Target, a DUF2750 domain-containing protein from Pseudomonadota: MNNMKILNVQSLNQVKRLDYFIRKVTDCEVIWGSYGESGWLLLSDKNGRKIVPFWPEKEFVNEYNVTHQYEYFPKKMDLYYFLDKWINGLTKDKINIAVFPVMGKESIIITPLELKDLLENELEQYE

Starting binder, a 113-residue nanobody (VHH): DVQLVESGGGLVQPGGSLRLSCAASESSIAGYTMAWYRQGPGEQRELVAVIFLNGMSLYADSVKGRFTISRDNAKNMVYLLMSNLRPEDTAVYYCNRFRSGPWGQGTQVTVSS

Structure prediction before any mutation:
């Protein structure tokens, strides 16, 4: 992926970033997170609620990490494993998901079950 | 299968307001992310707004700050409140589950001086 594509995709508004995320994750059947020595990157909202960020591609994780911490690295997860195991765990722990966060842009923060619905709906359309 | 019927369109002057309604039947929308789309003359259908289960809403840049999407799961309804309408908002508006088809007839909104 070249630098111009990275800049163009990161410049998309929330709606188009969400569309890109859903299409790319379901096409590749892979979801990307940011991982470090303490485990997966966790953020907090204004009220202290935990948020885990996910990205559609490795390069966008790297772009996000540059502005936060250099000790975090991209780590991929199989989409079906994510849907089968992580959704339930995140729901139980009351952790929301930041979908394709970009520094300086308004975040898309939804529940694990909402993301599951979006991804499964998209996957059904391939049948 | 859920059936979705759009209504509330009409002719309005620039700067005016309209409230679109989307009535769902046969199935509940409570578990689904819902959206409004529009298609102007000779254009491709474009997403206007999305509303999630938790009430979070997303908007296309062209309508942000002017349009408000909402839902009433008890009445099985989705709404689009349109304010400060412009001629470029002229389109057929459609309601659906986000990233799903098929499409209903929609409701025509025409903004003309």
């Amino acid at each position: 992926m070249n630098n111009m594509k990275i800049l163009n995709v990161q410049s998309l508004n929330q709606v188009k970033r969400l569309d890109y995320f859903i299409r790319k994750v379901t096409d590749c059947e892979v979801i990307w997170g940011s991982y470090g020595e303490s485990g997966w990157l966790l953020l907090s909202d204004k009220n202290g609620r935990k948020i885990v960020p996910f990205w559609p591609e490795k390069e966008f994780v790297n772009e996000y990490n540059v502005t936060h911490q250099y000790e975090y690295f991209p780590k991929k997860m199989d989409l079906y494993y994510f849907l089968d195991k992580w959704i339930n765990g995140l729901t139980k722990d009351k952790i929301n998901i930041a979908v394709f966060p970009v520094m300086g842009k308004e975040s898309i923060i939804i529940t694990p079950l909402e993301l599951k619905d979006l991804l499964e709906n998209e996957l059904e359309q391939y049948e | 299968d859920v059936q979705l019927v759009e209504s509330g369109g009409g002719l309005v002057q620039p700067g005016g307001s309209l409230r679109l309604s989307c009535a769902a039947s046969e199935s509940s929308i409570a578990g689904y992310t819902m959206a409004w789309y529009r298609q102007g003359p000779g254009e491709q259908r474009e997403l206007v707004a999305v509303i999630f289960l938790n009430g979070m809403s997303l908007y296309a840049d062209s309508v942000k700050g002017r349009f408000t999407i909402s839902r009433d799961n008890a009445k099985n309804m989705v709404y689009l409140l349109m304010s400060n309408l412009r001629p470029e908002d002229t389109a057929v508006y459609y309601c659906n589950r986000f990233r799903s088809g098929p499409w209903g007839q929609g409701t025509q909104v025409t903004v003309s001086s």

The site on the target combines hydrophobic residues from helices (Val15, Leu18, Ile22, Leu118) and a loop (Ile108, Ile109, Ile110) with polar residues, many of them acidic (Asp19, Glu106, Glu114, Asp117, Glu122). The starting binder meets it through CDR2, CDR3 and part of the framework. Numbering is sequential along each chain and follows no antibody scheme. All structures and binding outcomes here are computed, not measured. Each round applies script-chosen mutations to the incumbent, the best design so far.

In round 1, the Tyr32Glu/Met56Phe variant is expected to bind more weakly than the starting design. Binder Tyr32, in CDR1, only grazes target Asp117, while Met56, in CDR2, rests against target Ile108 and Ile109. The variant cannot be placed reliably, so its contacts are unknown. A glutamate near Asp117 may be repelled, and a rigid ring may fit the loop less well than flexible methionine.

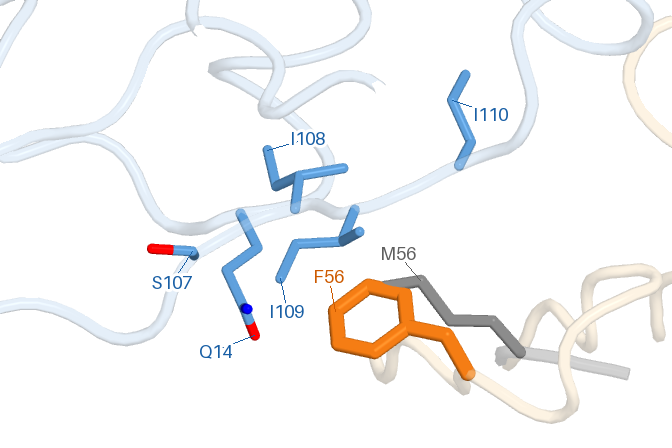
Met56Phe is shown beside target Ile108, Ile109 and Ile110, with the old side chain gray, the new one orange and target residues blue. In every panel, a dashed line is a polar contact in that particular model; the text follows the consensus of the predictions, so the two can differ.

Round 2 tries Asn54Ile with Arg99Asp; predicted binding drops sharply. Binder Asn54, in CDR2, has a backbone hydrogen bond with target Glu114. Arg99, in CDR3, forms salt bridges with target Asp19 and Glu122 and lies against Ile22. No dependable model of the variant emerges, but reversing the charge between two carboxylates probably turns attraction into repulsion. The starting design stays.

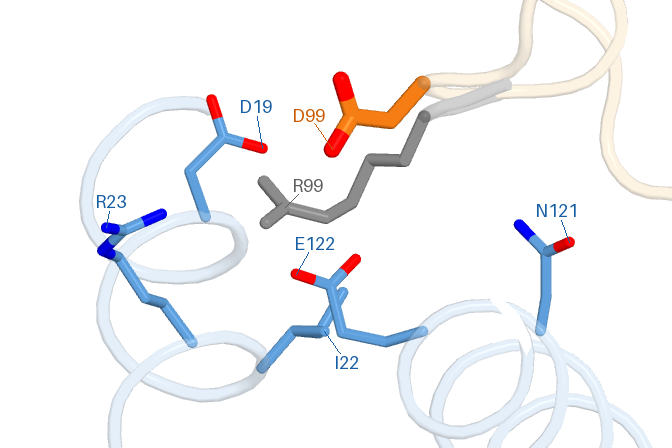
Arg99Asp is overlaid on the earlier design's pose, near target Asp19, Ile22, Arg23 and Glu122.

In round 3, the computed effect of Met56Trp and Ser100Asn on binding is negative. The mutations replace the methionine beside target Ile108 and Ile109 and the CDR3 serine that hydrogen-bonds to target Asn121. Both new side chains are larger and could crowd their neighbors, although the variant's position is too uncertain to confirm this.

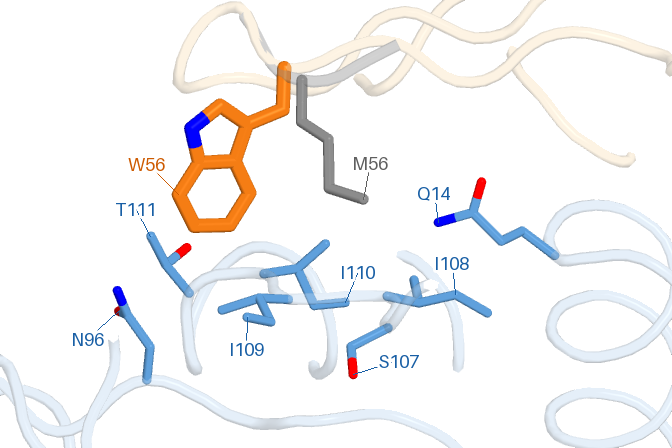
Met56Trp is shown with target Gln14 and the stretch from Ser107 to Thr111.

Round 4 changes the binder by Arg99Trp and Ser100Asn, and the predicted outcome is a steep decline in binding. The new contacts are unresolved. Tryptophan offers a broad surface for target Ile22 but cannot reproduce the salt bridges to target Asp19 and Glu122. Ser100Asn also accompanies the smaller loss in round 3, which points tentatively to the missing arginine.

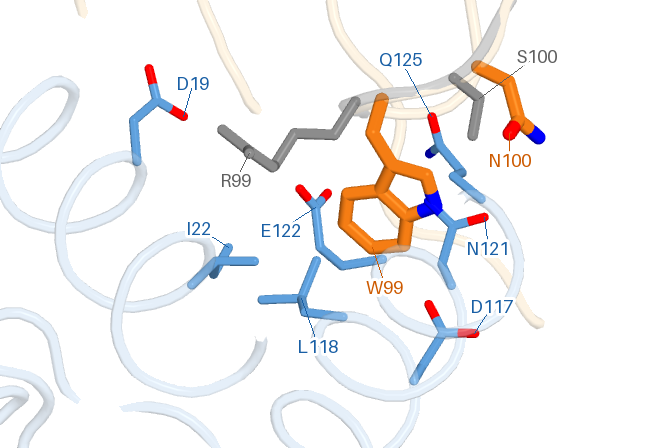
Arg99Trp and Ser100Asn are superimposed on the earlier design's pose, with target Asp19, Ile22, Asn121 and Glu122.

In round 5, Asn54Ser with Ser57Ala is predicted to favor complex formation relative to the incumbent. Binder Ser54 keeps the backbone hydrogen bond with target Glu114 and adds a side-chain bond to it, as suits a short hydroxyl donor beside a carboxylate. Position 57, also in CDR2, has no persistent target contact before or after. Elsewhere, binder Thr33 gains a backbone hydrogen bond with target Asp117, while Met56 loses its packing against target Ile108 and Ile109. The contacts suggest Ser54 as the contributor, but an indirect effect of Ala57 is possible. Both mutations are carried forward.

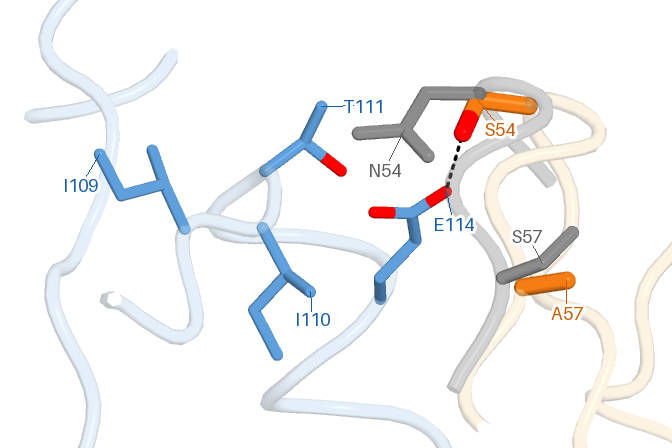
Asn54Ser and Ser57Ala are shown with target Ile109, Ile110, Thr111 and Glu114.

For the Ser54Asp/Ser100Gly variant of round 6, binding is expected to be weaker than the new incumbent's. Binder Asp54 gives up the hydrogen bonds to target Glu114 and sets a like charge beside it. Gly100 loses the bond to target Asn121 and merely brushes Gln125. Binder Phe98 and Arg99 gain some packing, but Arg97 loses its salt bridge to target Asp117 and Asp61 its hydrogen bond to target Asn13. Repulsion and lost polar contacts plausibly outweigh the gain.

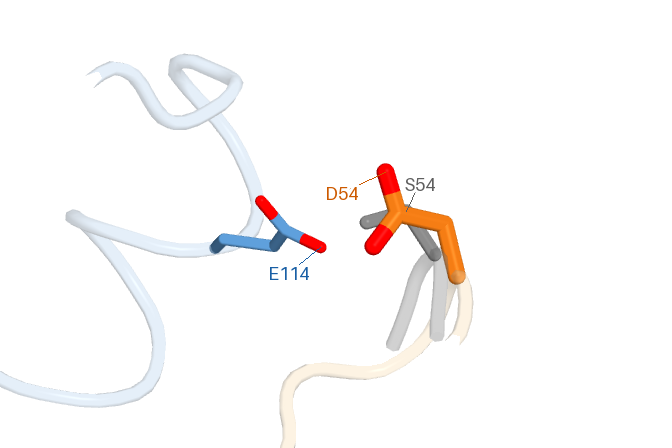
Ser54Asp is shown next to target Glu114.

Round 7 tests Phe52Tyr with Leu53Lys, both in CDR2; modelled binding falls steeply. In the incumbent, Phe52 nestles against target Leu18, Ile110 and Glu114, and Leu53 meets Glu114 through packing and a backbone hydrogen bond. The variant has no trustworthy placement. A tyrosine hydroxyl may be hard to accommodate in this largely nonpolar patch, but the lysine's share is not isolated.

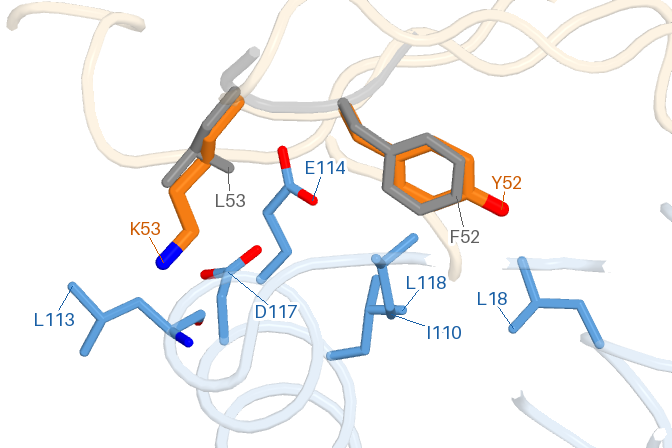
Phe52Tyr and Leu53Lys are laid onto the earlier design's pose, near target Leu18, Ile110, Glu114 and Asp117.

In round 8, the predicted effect of Ser54Asn and Ser100Gly on binding is negative. The restored binder Asn54 still hydrogen-bonds to target Glu114, whereas Gly100 loses the bond to target Asn121 and makes no lasting contact. Also lost are the backbone bond from binder Thr33 to target Asp117 and the packing of binder Phe52 and Arg97 against target Glu114 and Asn121, respectively. Glycine may loosen CDR3, though the reversion could also contribute.

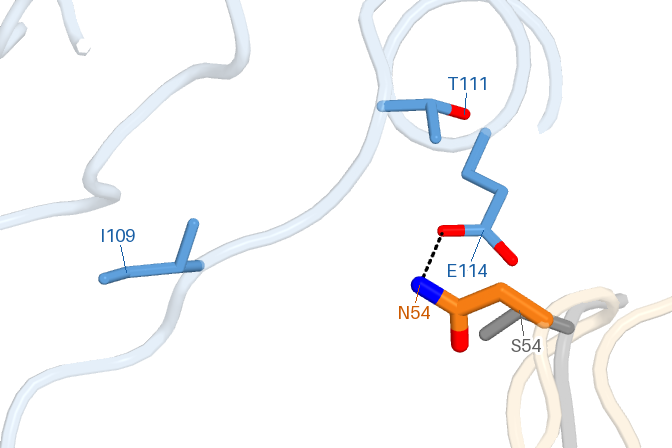
Ser54Asn is shown with target Ile109, Thr111 and Glu114.

Round 9 introduces Phe52Val and Phe98Ser, and the computed outcome is a large decline in binding. Both binder rings touch target Leu18 in the incumbent, with Phe52 also reaching Ile110 and Phe98, in CDR3, reaching Leu118. The variant's arrangement is uncertain, but a small valine and a polar serine would probably leave much of this hydrophobic surface uncovered.

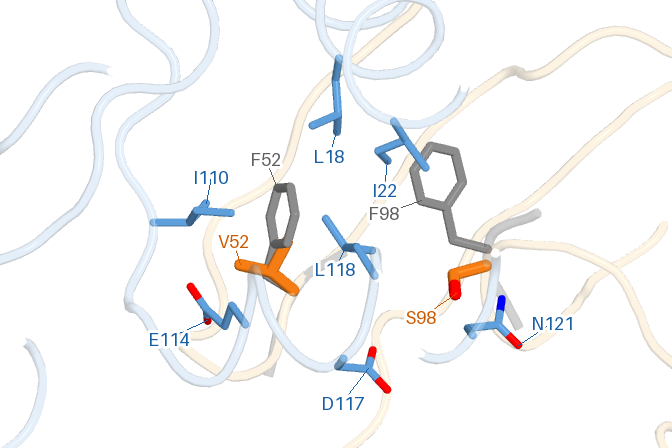
Phe98Ser and Phe52Val are overlaid on the earlier design's pose, among target Leu18, Ile22, Ile110 and Leu118.

Relative to the incumbent, Phe52Asn with Ser100Asn in round 10 is predicted to strongly disfavor complex formation. No new contacts can be assigned with confidence. A small polar amide is presumably a poor substitute for the ring against target Leu18 and Ile110, and binder Asn100 may not preserve serine's hydrogen bond to target Asn121.

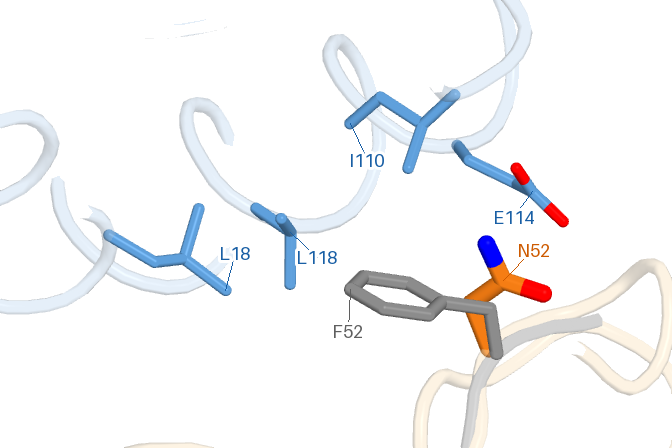
Phe52Asn is placed on the earlier design's pose, with target Leu18, Ile110, Glu114 and Leu118.

In round 11, the binder bearing Thr33His and Leu58Val is expected to hold the target far less well than the incumbent. Binder Thr33, in CDR1, hydrogen-bonds to target Asp117 and touches Leu118, while Leu58, in CDR2, lies against target Gln14 and Val15. Histidine may be too bulky for the first position and valine too short for the second, but there is no reliable structure to test either idea.

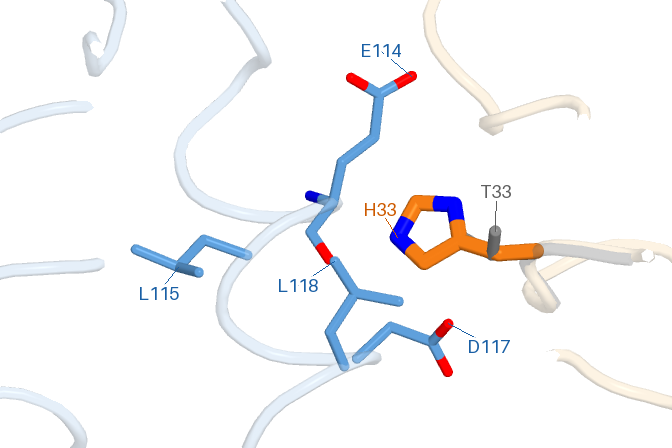
Thr33His is superimposed on the earlier design's pose, beside target Glu114, Leu115, Asp117 and Leu118.

For the Leu53Ile/Arg99Leu variant of round 12, predicted binding is much weaker than the incumbent's. How it would sit on the target is unclear. Binder Leu99 could still touch target Ile22 but has no charge to offer Asp19 and Glu122. Isoleucine at binder position 53 branches nearer the main chain and might disturb the backbone hydrogen bond with target Glu114.

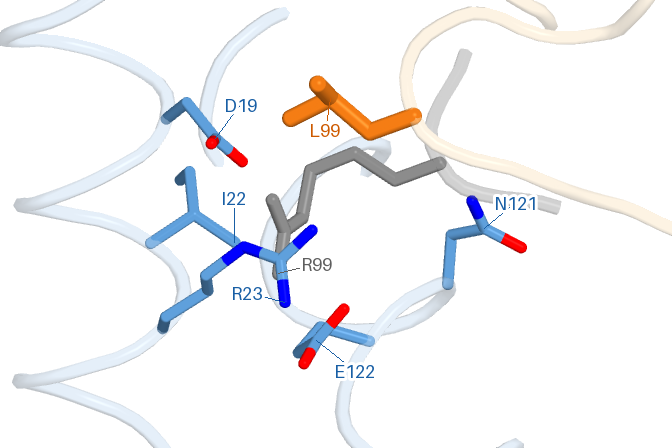
Arg99Leu is shown with target Asp19, Ile22, Arg23 and Glu122.

Round 13 tries Phe52Leu with Arg99Lys; modelled binding drops. Binder Lys99 retains the salt bridges to target Asp19 and Glu122 and the contact with Ile22. Leu52, however, touches only target Glu114 and no longer reaches Leu18 or Ile110. Binder Ser54 loses its hydrogen bonds to Glu114, and Thr33 trades its backbone bond with target Asp117 for a bond to Glu114. The damage appears to center on CDR2, and the conserved charge may explain why this loss is milder than with other Arg99 replacements.

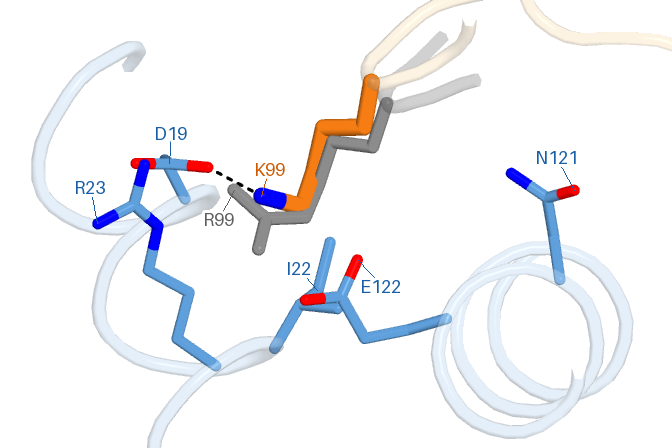
Arg99Lys is shown among target Asp19, Ile22, Arg23 and Glu122.

In round 14, the computed effect of Phe52Asp and Met56Phe on binding is strongly negative. Binder Met56 only skims target Ile109 and Ile110 in this incumbent, so it has little contact to lose. Although the variant cannot be positioned with confidence, Asp52 is the likelier liability, since it would bring a carboxylate to target Leu18 and Ile110 and close to the acidic Glu114.

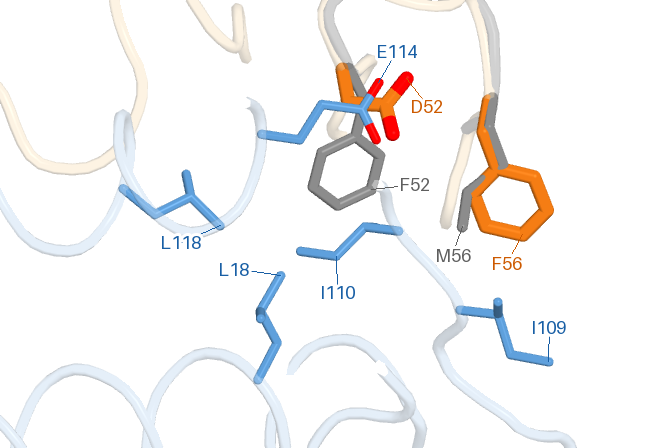
Phe52Asp and Met56Phe are laid onto the earlier design's pose, near target Leu18, Ile109, Ile110 and Glu114.

Round 15 makes the mutations Phe52His and Arg99Asp, and the predicted outcome is a severe decline in binding. The resulting interface is undetermined. Histidine keeps a ring for target Leu18 and Ile110, but a smaller, more polar one. As in round 2, binder Asp99 would face target Asp19 and Glu122, and any attraction to nearby Arg23 seems insufficient to compensate.

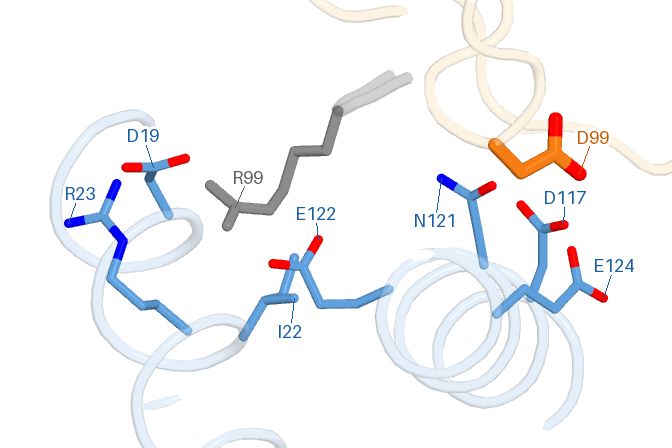
Arg99Asp is overlaid on the earlier design's pose, with target Asp19, Arg23, Glu122 and Glu124.

In round 16, Leu53Lys with Met56Gln is predicted to favor complex formation relative to the incumbent. Binder Lys53 exchanges leucine's contacts with target Glu114 for a salt bridge to Asp117. Gln56 replaces a glancing contact with a hydrogen bond to the backbone of target Ile109. Binder Phe52, Leu58 and Phe98 gain packing against target Leu118, Ile108 and Asp19, respectively. In return, target Asp117 loses its backbone bond with binder Thr33 and its salt bridge with Arg97, and target Asn13 loses its hydrogen bond with binder Asp61. Both mutations are kept, and neither can be credited alone. Lys53 is also present in round 7, which suggests that Tyr52 is the main obstacle there.

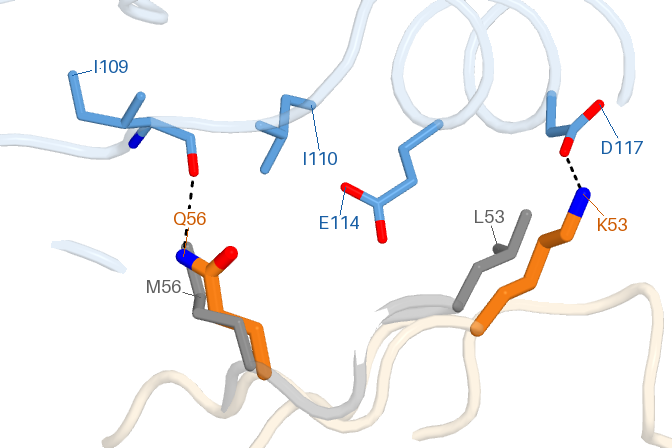
Leu53Lys and Met56Gln are shown with target Ile109, Ile110, Glu114 and Asp117.

The best design overall carries Leu53Lys, Asn54Ser, Met56Gln and Ser57Ala: DVQLVESGGGLVQPGGSLRLSCAASESSIAGYTMAWYRQGPGEQRELVAVIFKSGQALYADSVKGRFTISRDNAKNMVYLLMSNLRPEDTAVYYCNRFRSGPWGQGTQVTVSS

All its mutations lie in CDR2. It is predicted to bind far better than the starting design, with moderate confidence in the modelled interface.

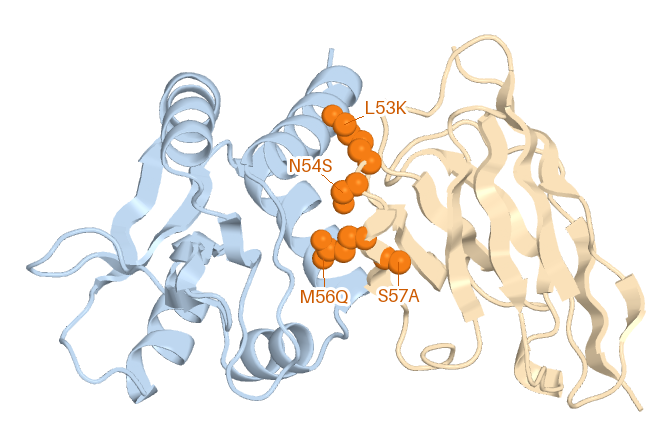
The whole final complex is shown with the target pale blue, the binder pale orange and side chains that differ from the start as orange spheres.

The predictions favor a binder that covers this target's hydrophobic patch and meets its acidic residues with positive charges and hydrogen-bond donors. Because mutations always come in pairs, the preference at any one position is an inference. Binder Phe52 and Phe98 supply large nonpolar rings for target Leu18 and Leu118, with Phe52 also covering Ile110. Binder Leu47 and Val50 extend the packing to target Val15, and Leu58 to target Gln14, Leu18 and Ile108. Position 99 appears to need a long cationic side chain for target Asp19 and Glu122, and framework Lys64 pairs with target Glu106. In CDR2, the favored combination offers Lys53 to target Asp117, the small hydroxyl of Ser54 to target Glu114 and the amide of Gln56 to the target backbone at Ile109.

The predictions disfavor variants with acidic residues at binder positions 32, 52, 54 or 99, an uncharged residue at 99, or an aromatic ring at 56. Every tested replacement of Phe52 or Phe98 accompanies weaker predicted binding, as does the pairing of His33 with Val58. The same holds for asparagine or glycine at 100, although Ser100 is not among the final design's main contacts.